Substitutions in a minibinder directed at a transcriptional regulator

A loop tyrosine stood out among the methionines and leucines of the site on the target, a transcriptional regulator. The 85-residue binder faced this site with its second and third helices. All structures and outcomes were computed, with the effect of each substitution inferred from a predicted complex and none measured.

Target sequence: MKTNYVGVVEKIRMLSMYPKMLVRFSLVTQDETINCIVSKYELSNMLLMLPEKSELAVYGHLNKRNQLVIEKMLVRKSLISA

Starting binder sequence: HKTTEELIPEFKELLKLVNKAIKKSKDKGIKKDMKEQVGKIELAVKQKKVAAAFRFMEGVVNFIVQHEEGDYSYLKDQFNERLVN

Computed backbone of the complex, before any changes:
């Protein structure tokens, strides 16, 4: 099942860079904090360059570990002075 | 806590050690991937994006320590001393 969320990014961390890039982050929404993972190279690199507390809209699916696997994402607002 | 300006030279010093370790890597594909990540650290440092520089640096250091032949624990020690302390 695929789902959309909007929230603030926290705790961005590269988990692996070989054989493929894997990045995790937390998305803090109004109701909950969602554990997210990204493996798409372009999205992973964009994510790693984001300021902390950037606002992000994400689209993806939950895996068996209840992690949101990101398929699409859009930066809604970057920090103005960060 | 170190400021952005105080962290910039620490990143540059740690990069010297990381680059030396990468030179010793025997796998061309892995070496290329590490050099690409080093380039991203360098760009982030130039742009004073210390959060990004930190994330890329942590990734490369952890990878070298866990996966390269030899004892590279000094890189993690240096990472902690220079960037975390």
């Amino acid at each position: 099942m695929k789902t959309n969320y909007v929230g603030v990014v926290e705790k961005i961390r590269m988990l692996s860079m070989y054989p493929k890039m894997l990045v995790r982050f937390s998305l803090v929404t109004q109701d909950e904090t969602i554990n997210c993972i990204v493996s798409k190279y372009e999205l992973s690199n964009m994510l790693l360059m984001l300021p902390e507390k950037s606002e992000l809209a994400v689209y993806g699916h939950l895996n068996k570990r209840n992690q949101l696997v990101i398929e699409k994402m859009l930066v809604r607002k970057s920090l103005i002075s960060a | 806590h170190k400021t952005t300006e105080e962290l910039i030279p620490e990143f540059k010093e740690l990069l010297k050690l990381v680059n030396k370790a990468i030179k010793k890597s025997k796998d061309k594909g892995i070496k290329k991937d590490m050099k690409e990540q080093v380039g991203k650290i360098e760009l982030a440092v130039k742009q004073k994006k210390v959060a990004a520089a930190f994330r890329f640096m942590e990734g490369v250091v952890n990878f070298i320590v866990q996966h390269e032949e030899g004892d590279y624990s000094y890189l993690k020690d240096q990472f902690n001393e220079r960037l975390v302390n």

Step 1. Changing binder arginine 55 to valine, in helix 3, gave worse predicted binding than the starting design. Arg55 had rested against target Ile12 and Leu48, hydrogen-bonded to the backbone of Leu48 and Leu50, and formed a salt bridge with Glu52. Valine lacked the reach and polar groups for this network, which probably explained the loss, although the variant could not be placed reliably on the target.

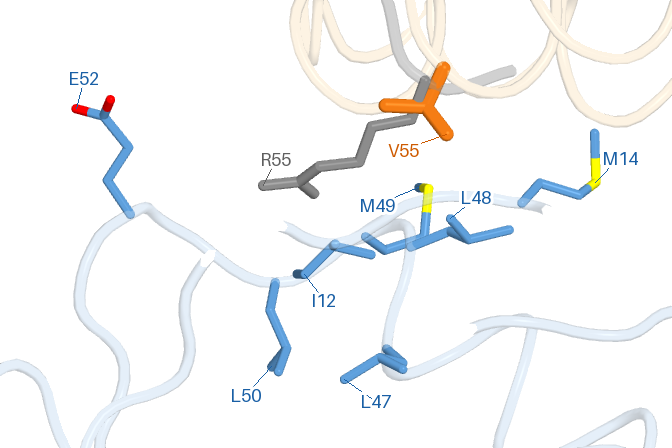
Binder arginine 55 (gray) to valine (orange), with target residues in blue, including Ile12, Leu48, Leu50 and Glu52. These views use one predicted model apiece and draw its polar contacts as dashes; some don't hold up in repeat predictions, and the text doesn't count them.

Step 2. Substituting binder arginine 55 to tyrosine and glycine 59 to valine left the starting design the better predicted binder. Gly59, also in helix 3, had only grazed target Met14 and Met17. The variant's position was uncertain, and the loss of arginine could not be separated from any crowding by valine.

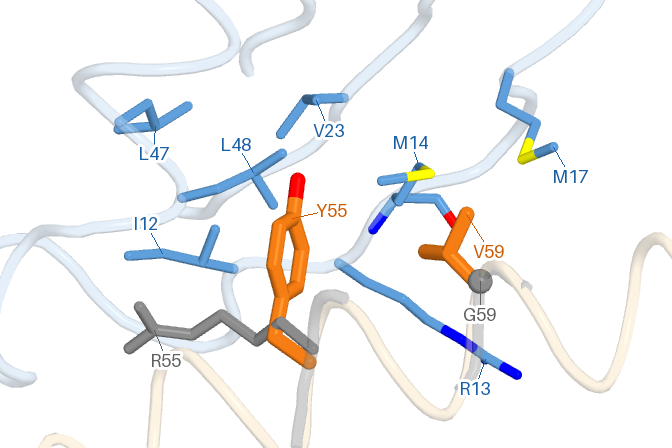
Arginine 55 to tyrosine and glycine 59 to valine, overlaid on the earlier pose near target Ile12, Met14, Met17 and Leu48.

Step 3. Binder arginine 55 to tryptophan, with phenylalanine 56 to lysine, brought a loss in computed affinity. Phe56 had lain against target Met14, Leu48 and Met49. No dependable arrangement emerged, but removing the arginine's bonds and bringing a charge to a nonpolar patch were both plausible costs.

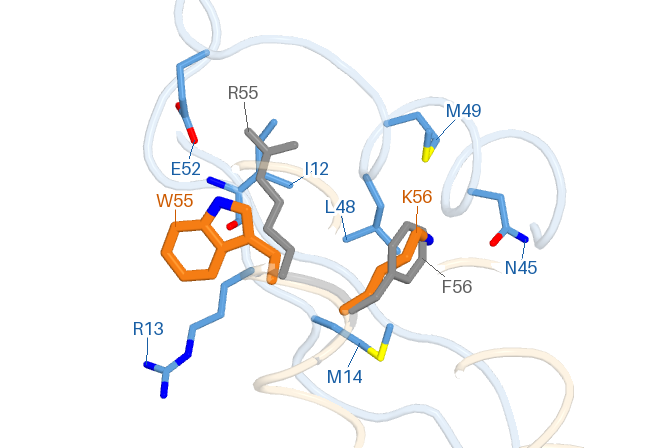
Arginine 55 to tryptophan and phenylalanine 56 to lysine, overlaid on the earlier pose near target Met14, Leu48, Met49 and Glu52.

Step 4. The variant combining binder lysine 49 to tyrosine and alanine 52 to leucine looked like a worse binder in the prediction. Lys49, in a loop, had brushed target Met49, against which binder Ala52 packed from helix 3. The larger side chains may have lacked room, but the complex was too uncertain to show this.

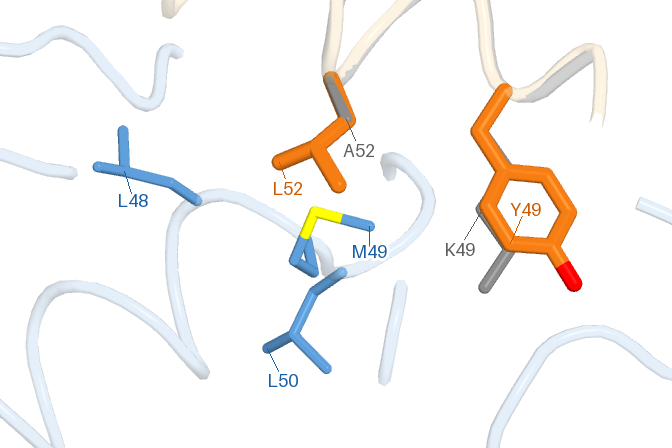
Lysine 49 to tyrosine and alanine 52 to leucine, overlaid on the earlier pose near target Leu48, Met49 and Leu50.

Step 5. Binder lysine 49 to valine was assessed alone, and its predicted binding was judged worse. The variant had no well-defined placement, and the lysine's marginal contact with target Met49 did not explain the result. The starting design remained the best so far.

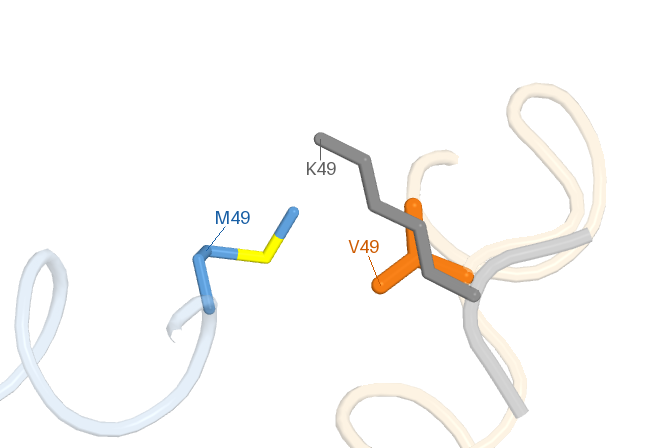
Binder lysine 49 to valine, beside target Met49.

Step 6. With binder phenylalanine 56 changed to isoleucine, the variant was predicted to outperform the starting design by a wide margin. The ring had touched target Met14, Leu48 and Met49, whereas Ile56 touched only Leu48. The smaller, branched side chain perhaps let helix 3 sit more comfortably while keeping the contact hydrophobic. Ile56 was carried forward.

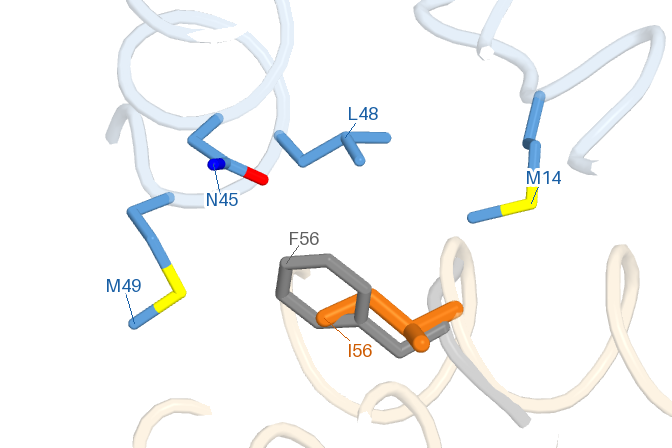
Phenylalanine 56 to isoleucine, with target Met14, Asn45, Leu48 and Met49.

Step 7. Binder arginine 55 to lysine produced a large loss in predicted affinity against the new best design, and no reliable binding geometry. Lysine kept the charge but lacked the flat guanidinium group, which can donate several hydrogen bonds in different directions. Charge alone thus seemed insufficient to engage both target Glu52 and the backbone of Leu48 and Leu50. Arg55 stayed.

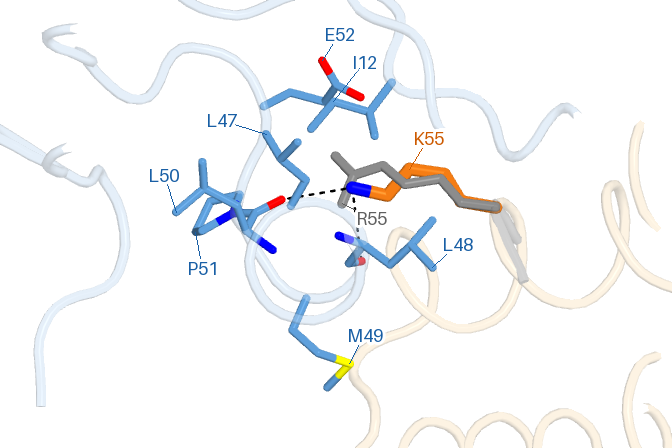
Arginine 55 to lysine, with target Ile12, Leu48, Leu50 and Glu52.

Step 8. Changing binder aspartate 33 to tyrosine, in helix 2, gave what looked like a worse binder when modelled. Asp33 had scarcely reached target Met17 and Tyr18, while the tyrosine packed against both and hydrogen-bonded to the Met17 backbone. These added contacts did not account for the decline, and the substitution was dropped.

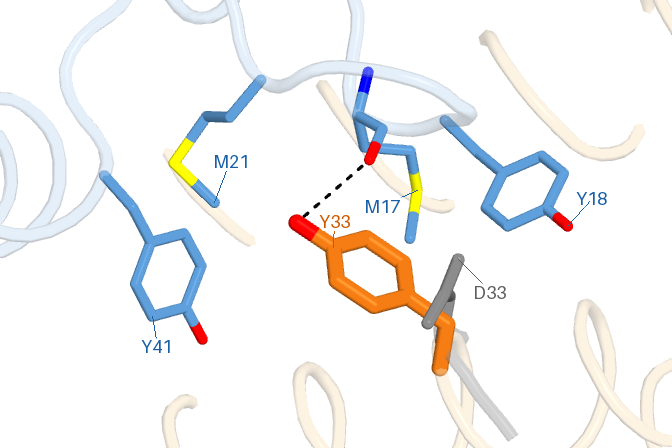
Aspartate 33 to tyrosine, with target Met17, Tyr18, Met21 and Tyr41.

Step 9. Binder isoleucine 30 to lysine was compared with the best design so far, and its predicted binding was about equivalent. Both side chains leaned on target Tyr18 from helix 2, so the hydrocarbon stretch of lysine probably stood in for isoleucine. Ile30 was retained.

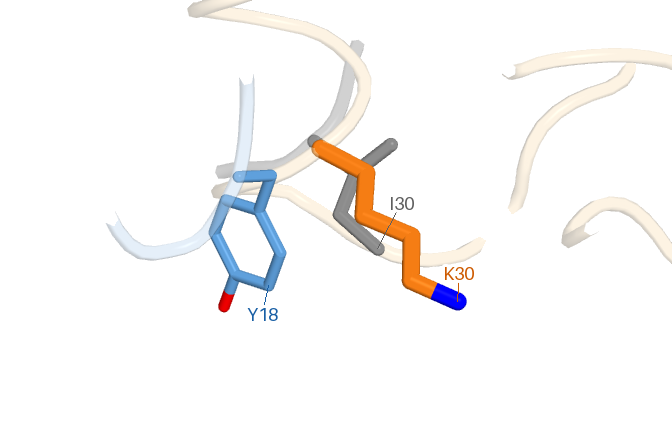
Isoleucine 30 to lysine, beside target Tyr18.

Step 10. Binder lysine 40 to phenylalanine, together with phenylalanine 63 to tyrosine, was predicted to outperform the best design so far. In helix 2, Lys40 had hydrogen-bonded to target Tyr41 and Asn45, whereas Phe40 packed against Asn45. In helix 3, Tyr63 kept the old ring's contacts with target Met17 and Tyr18. Binder Gln37 gained a contact with target Met21 and a hydrogen bond to Asn45, and binder Ala44 met target Met49, suggesting that helix 2 had settled more closely. Both substitutions were carried forward, though neither could be credited alone.

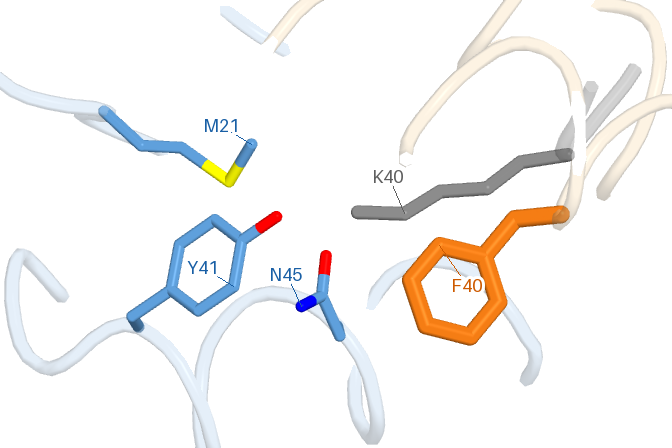
Lysine 40 to phenylalanine, with target Met21, Tyr41 and Asn45.

Step 11. Binder isoleucine 30 to tryptophan caused a large drop in computed affinity. In the best design so far, Ile30 lay against target Met17, while the tryptophan lay against Tyr18. Since lysine had touched Tyr18 without penalty, the bulk and rigidity of the indole seemed a likelier cause than the change of partner. Ile30 stayed.

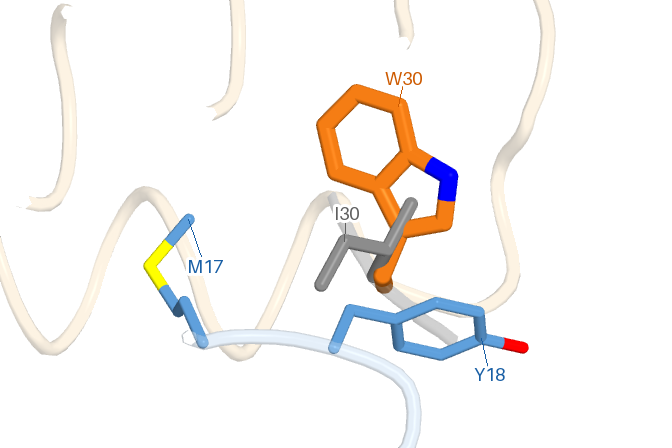
Isoleucine 30 to tryptophan, with target Met17 and Tyr18.

Step 12. The variant changing binder aspartate 33 to arginine looked like a better binder in the prediction. Where Asp33 had only skimmed target Met17, Arg33 hydrogen-bonded to its backbone and packed against Met17, Tyr18 and Tyr41. Binder Ile56 also gained contact with target Met14. Tyrosine had made the same backbone bond in step 8, so arginine's flexibility, charge or reach to target Tyr41 may have made the difference, although the surrounding design had changed too. Arg33 was carried forward.

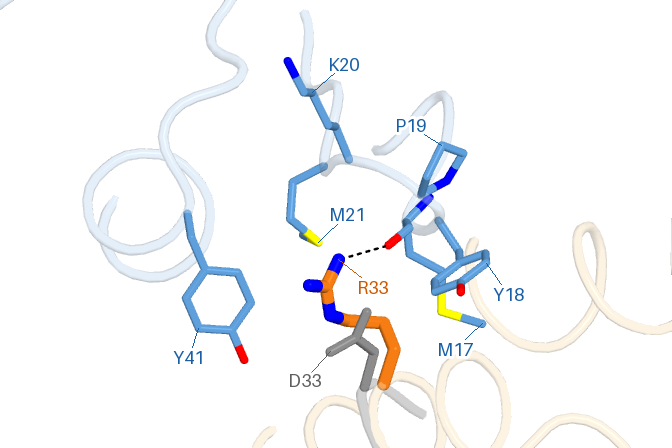
Aspartate 33 to arginine, with target Met17, Tyr18, Met21 and Tyr41.

Step 13. Binder glutamine 37 to threonine and valine 60 to leucine were assessed together, and predicted binding was judged far worse. Thr37 still touched target Met17 and formed a hydrogen bond to Tyr18, but lost the glutamine's contact with Met21 and bond to Asn45. Binder Leu60, like valine, met target Met17 from helix 3. Binder Arg33, Leu43 and Ile56 lost touch with target Tyr41, Met49 and Met14, respectively. Either the shorter threonine or the larger leucine could have shifted the helices, and neither was kept.

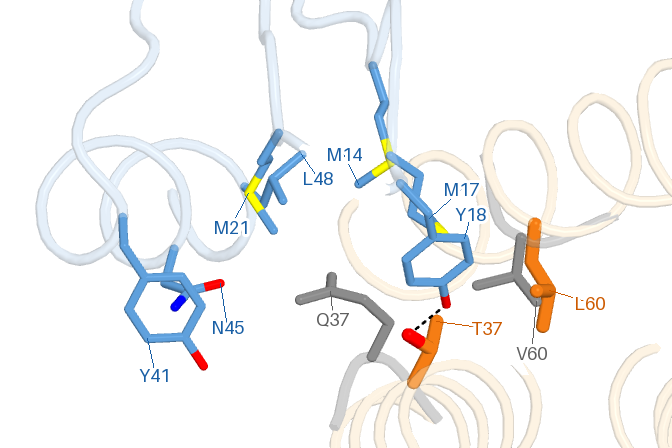
Glutamine 37 to threonine and valine 60 to leucine, with target Met17, Tyr18, Met21 and Asn45.

Step 14. With binder tyrosine 63 changed to methionine, the variant was expected to bind about as well as the best design so far. Methionine kept the contact with target Met17, while both it and binder Arg33 lost contact with target Tyr18. An aromatic ring therefore seemed dispensable here, though Tyr63 remained in place.

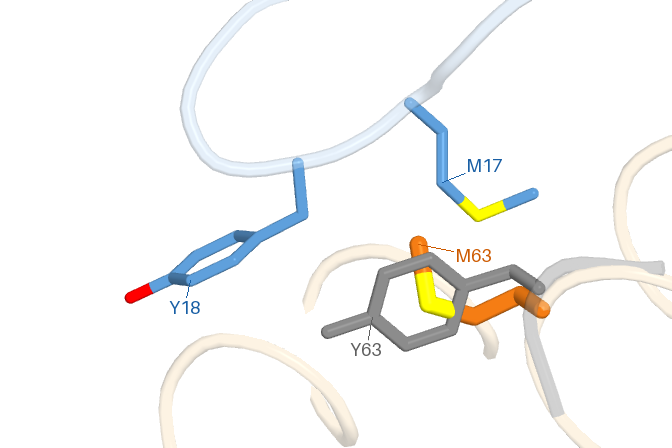
Tyrosine 63 to methionine, with target Met17 and Tyr18.

Step 15. Binder lysine 49 to serine gave essentially no change in predicted affinity and was not adopted. Serine made no lasting target contact, and the lysine's glancing touch on target Met49 appeared expendable. The loss in step 5 may thus have reflected valine's fit in the loop, or the earlier design in which it was tried.

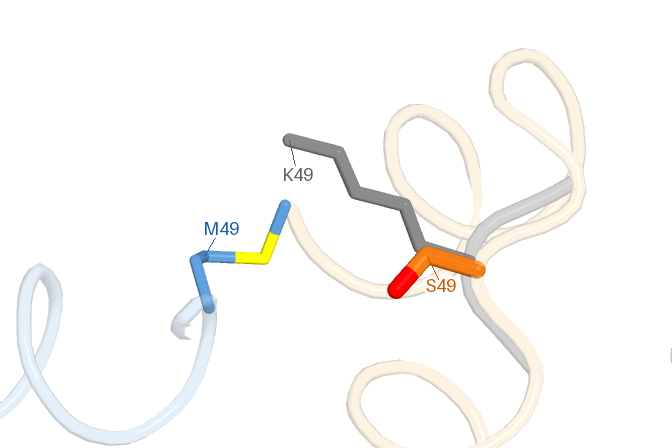
Binder lysine 49 to serine, beside target Met49.

Step 16. Changing binder tyrosine 63 to histidine looked neither better nor worse for modelled binding. Histidine touched target Met17 but not Tyr18, and binder Ile56 parted from target Met14. As with methionine, contact with Met17 seemed enough at this position. Tyr63 was retained.

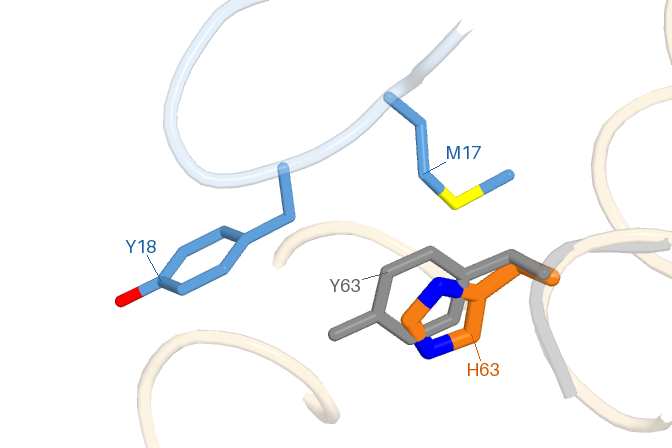
Tyrosine 63 to histidine, with target Met17 and Tyr18.

The best design overall came from step 12 and carried Arg33, Phe40, Ile56 and Tyr63. It was predicted to bind far better than the starting design, and its interface was modelled with confidence.

Final binder sequence: HKTTEELIPEFKELLKLVNKAIKKSKDKGIKKRMKEQVGFIELAVKQKKVAAAFRIMEGVVNYIVQHEEGDYSYLKDQFNERLVN

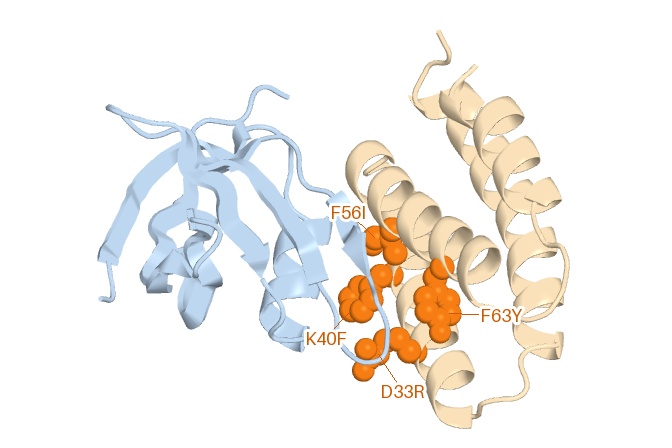
The whole final complex, with the target pale blue, the binder pale orange and side chains that differ from the start as orange spheres.

Taken together, the predictions favored well-fitted hydrophobic packing bordered by long polar side chains. On binder helix 3, they favored arginine at 55, bonded to the target backbone and Glu52, and isoleucine over phenylalanine at 56, against target Met14 and Leu48. Binder position 63 accepted tyrosine, methionine or histidine against target Met17. On helix 2, they favored arginine at 33 and, in combination with binder Tyr63, phenylalanine at 40 against target Asn45 and Met49. Binder Gln37 and Val60, tested only as a pair, were best left alone. Binder Glu36 and Glu58 bonded to target Tyr41 and Arg13, respectively, but were never varied. The predictions disfavored every variant lacking binder Arg55, even the one with lysine, as well as tryptophan at 30, tyrosine at 33, valine at 49 and the joint enlargement of 49 and 52.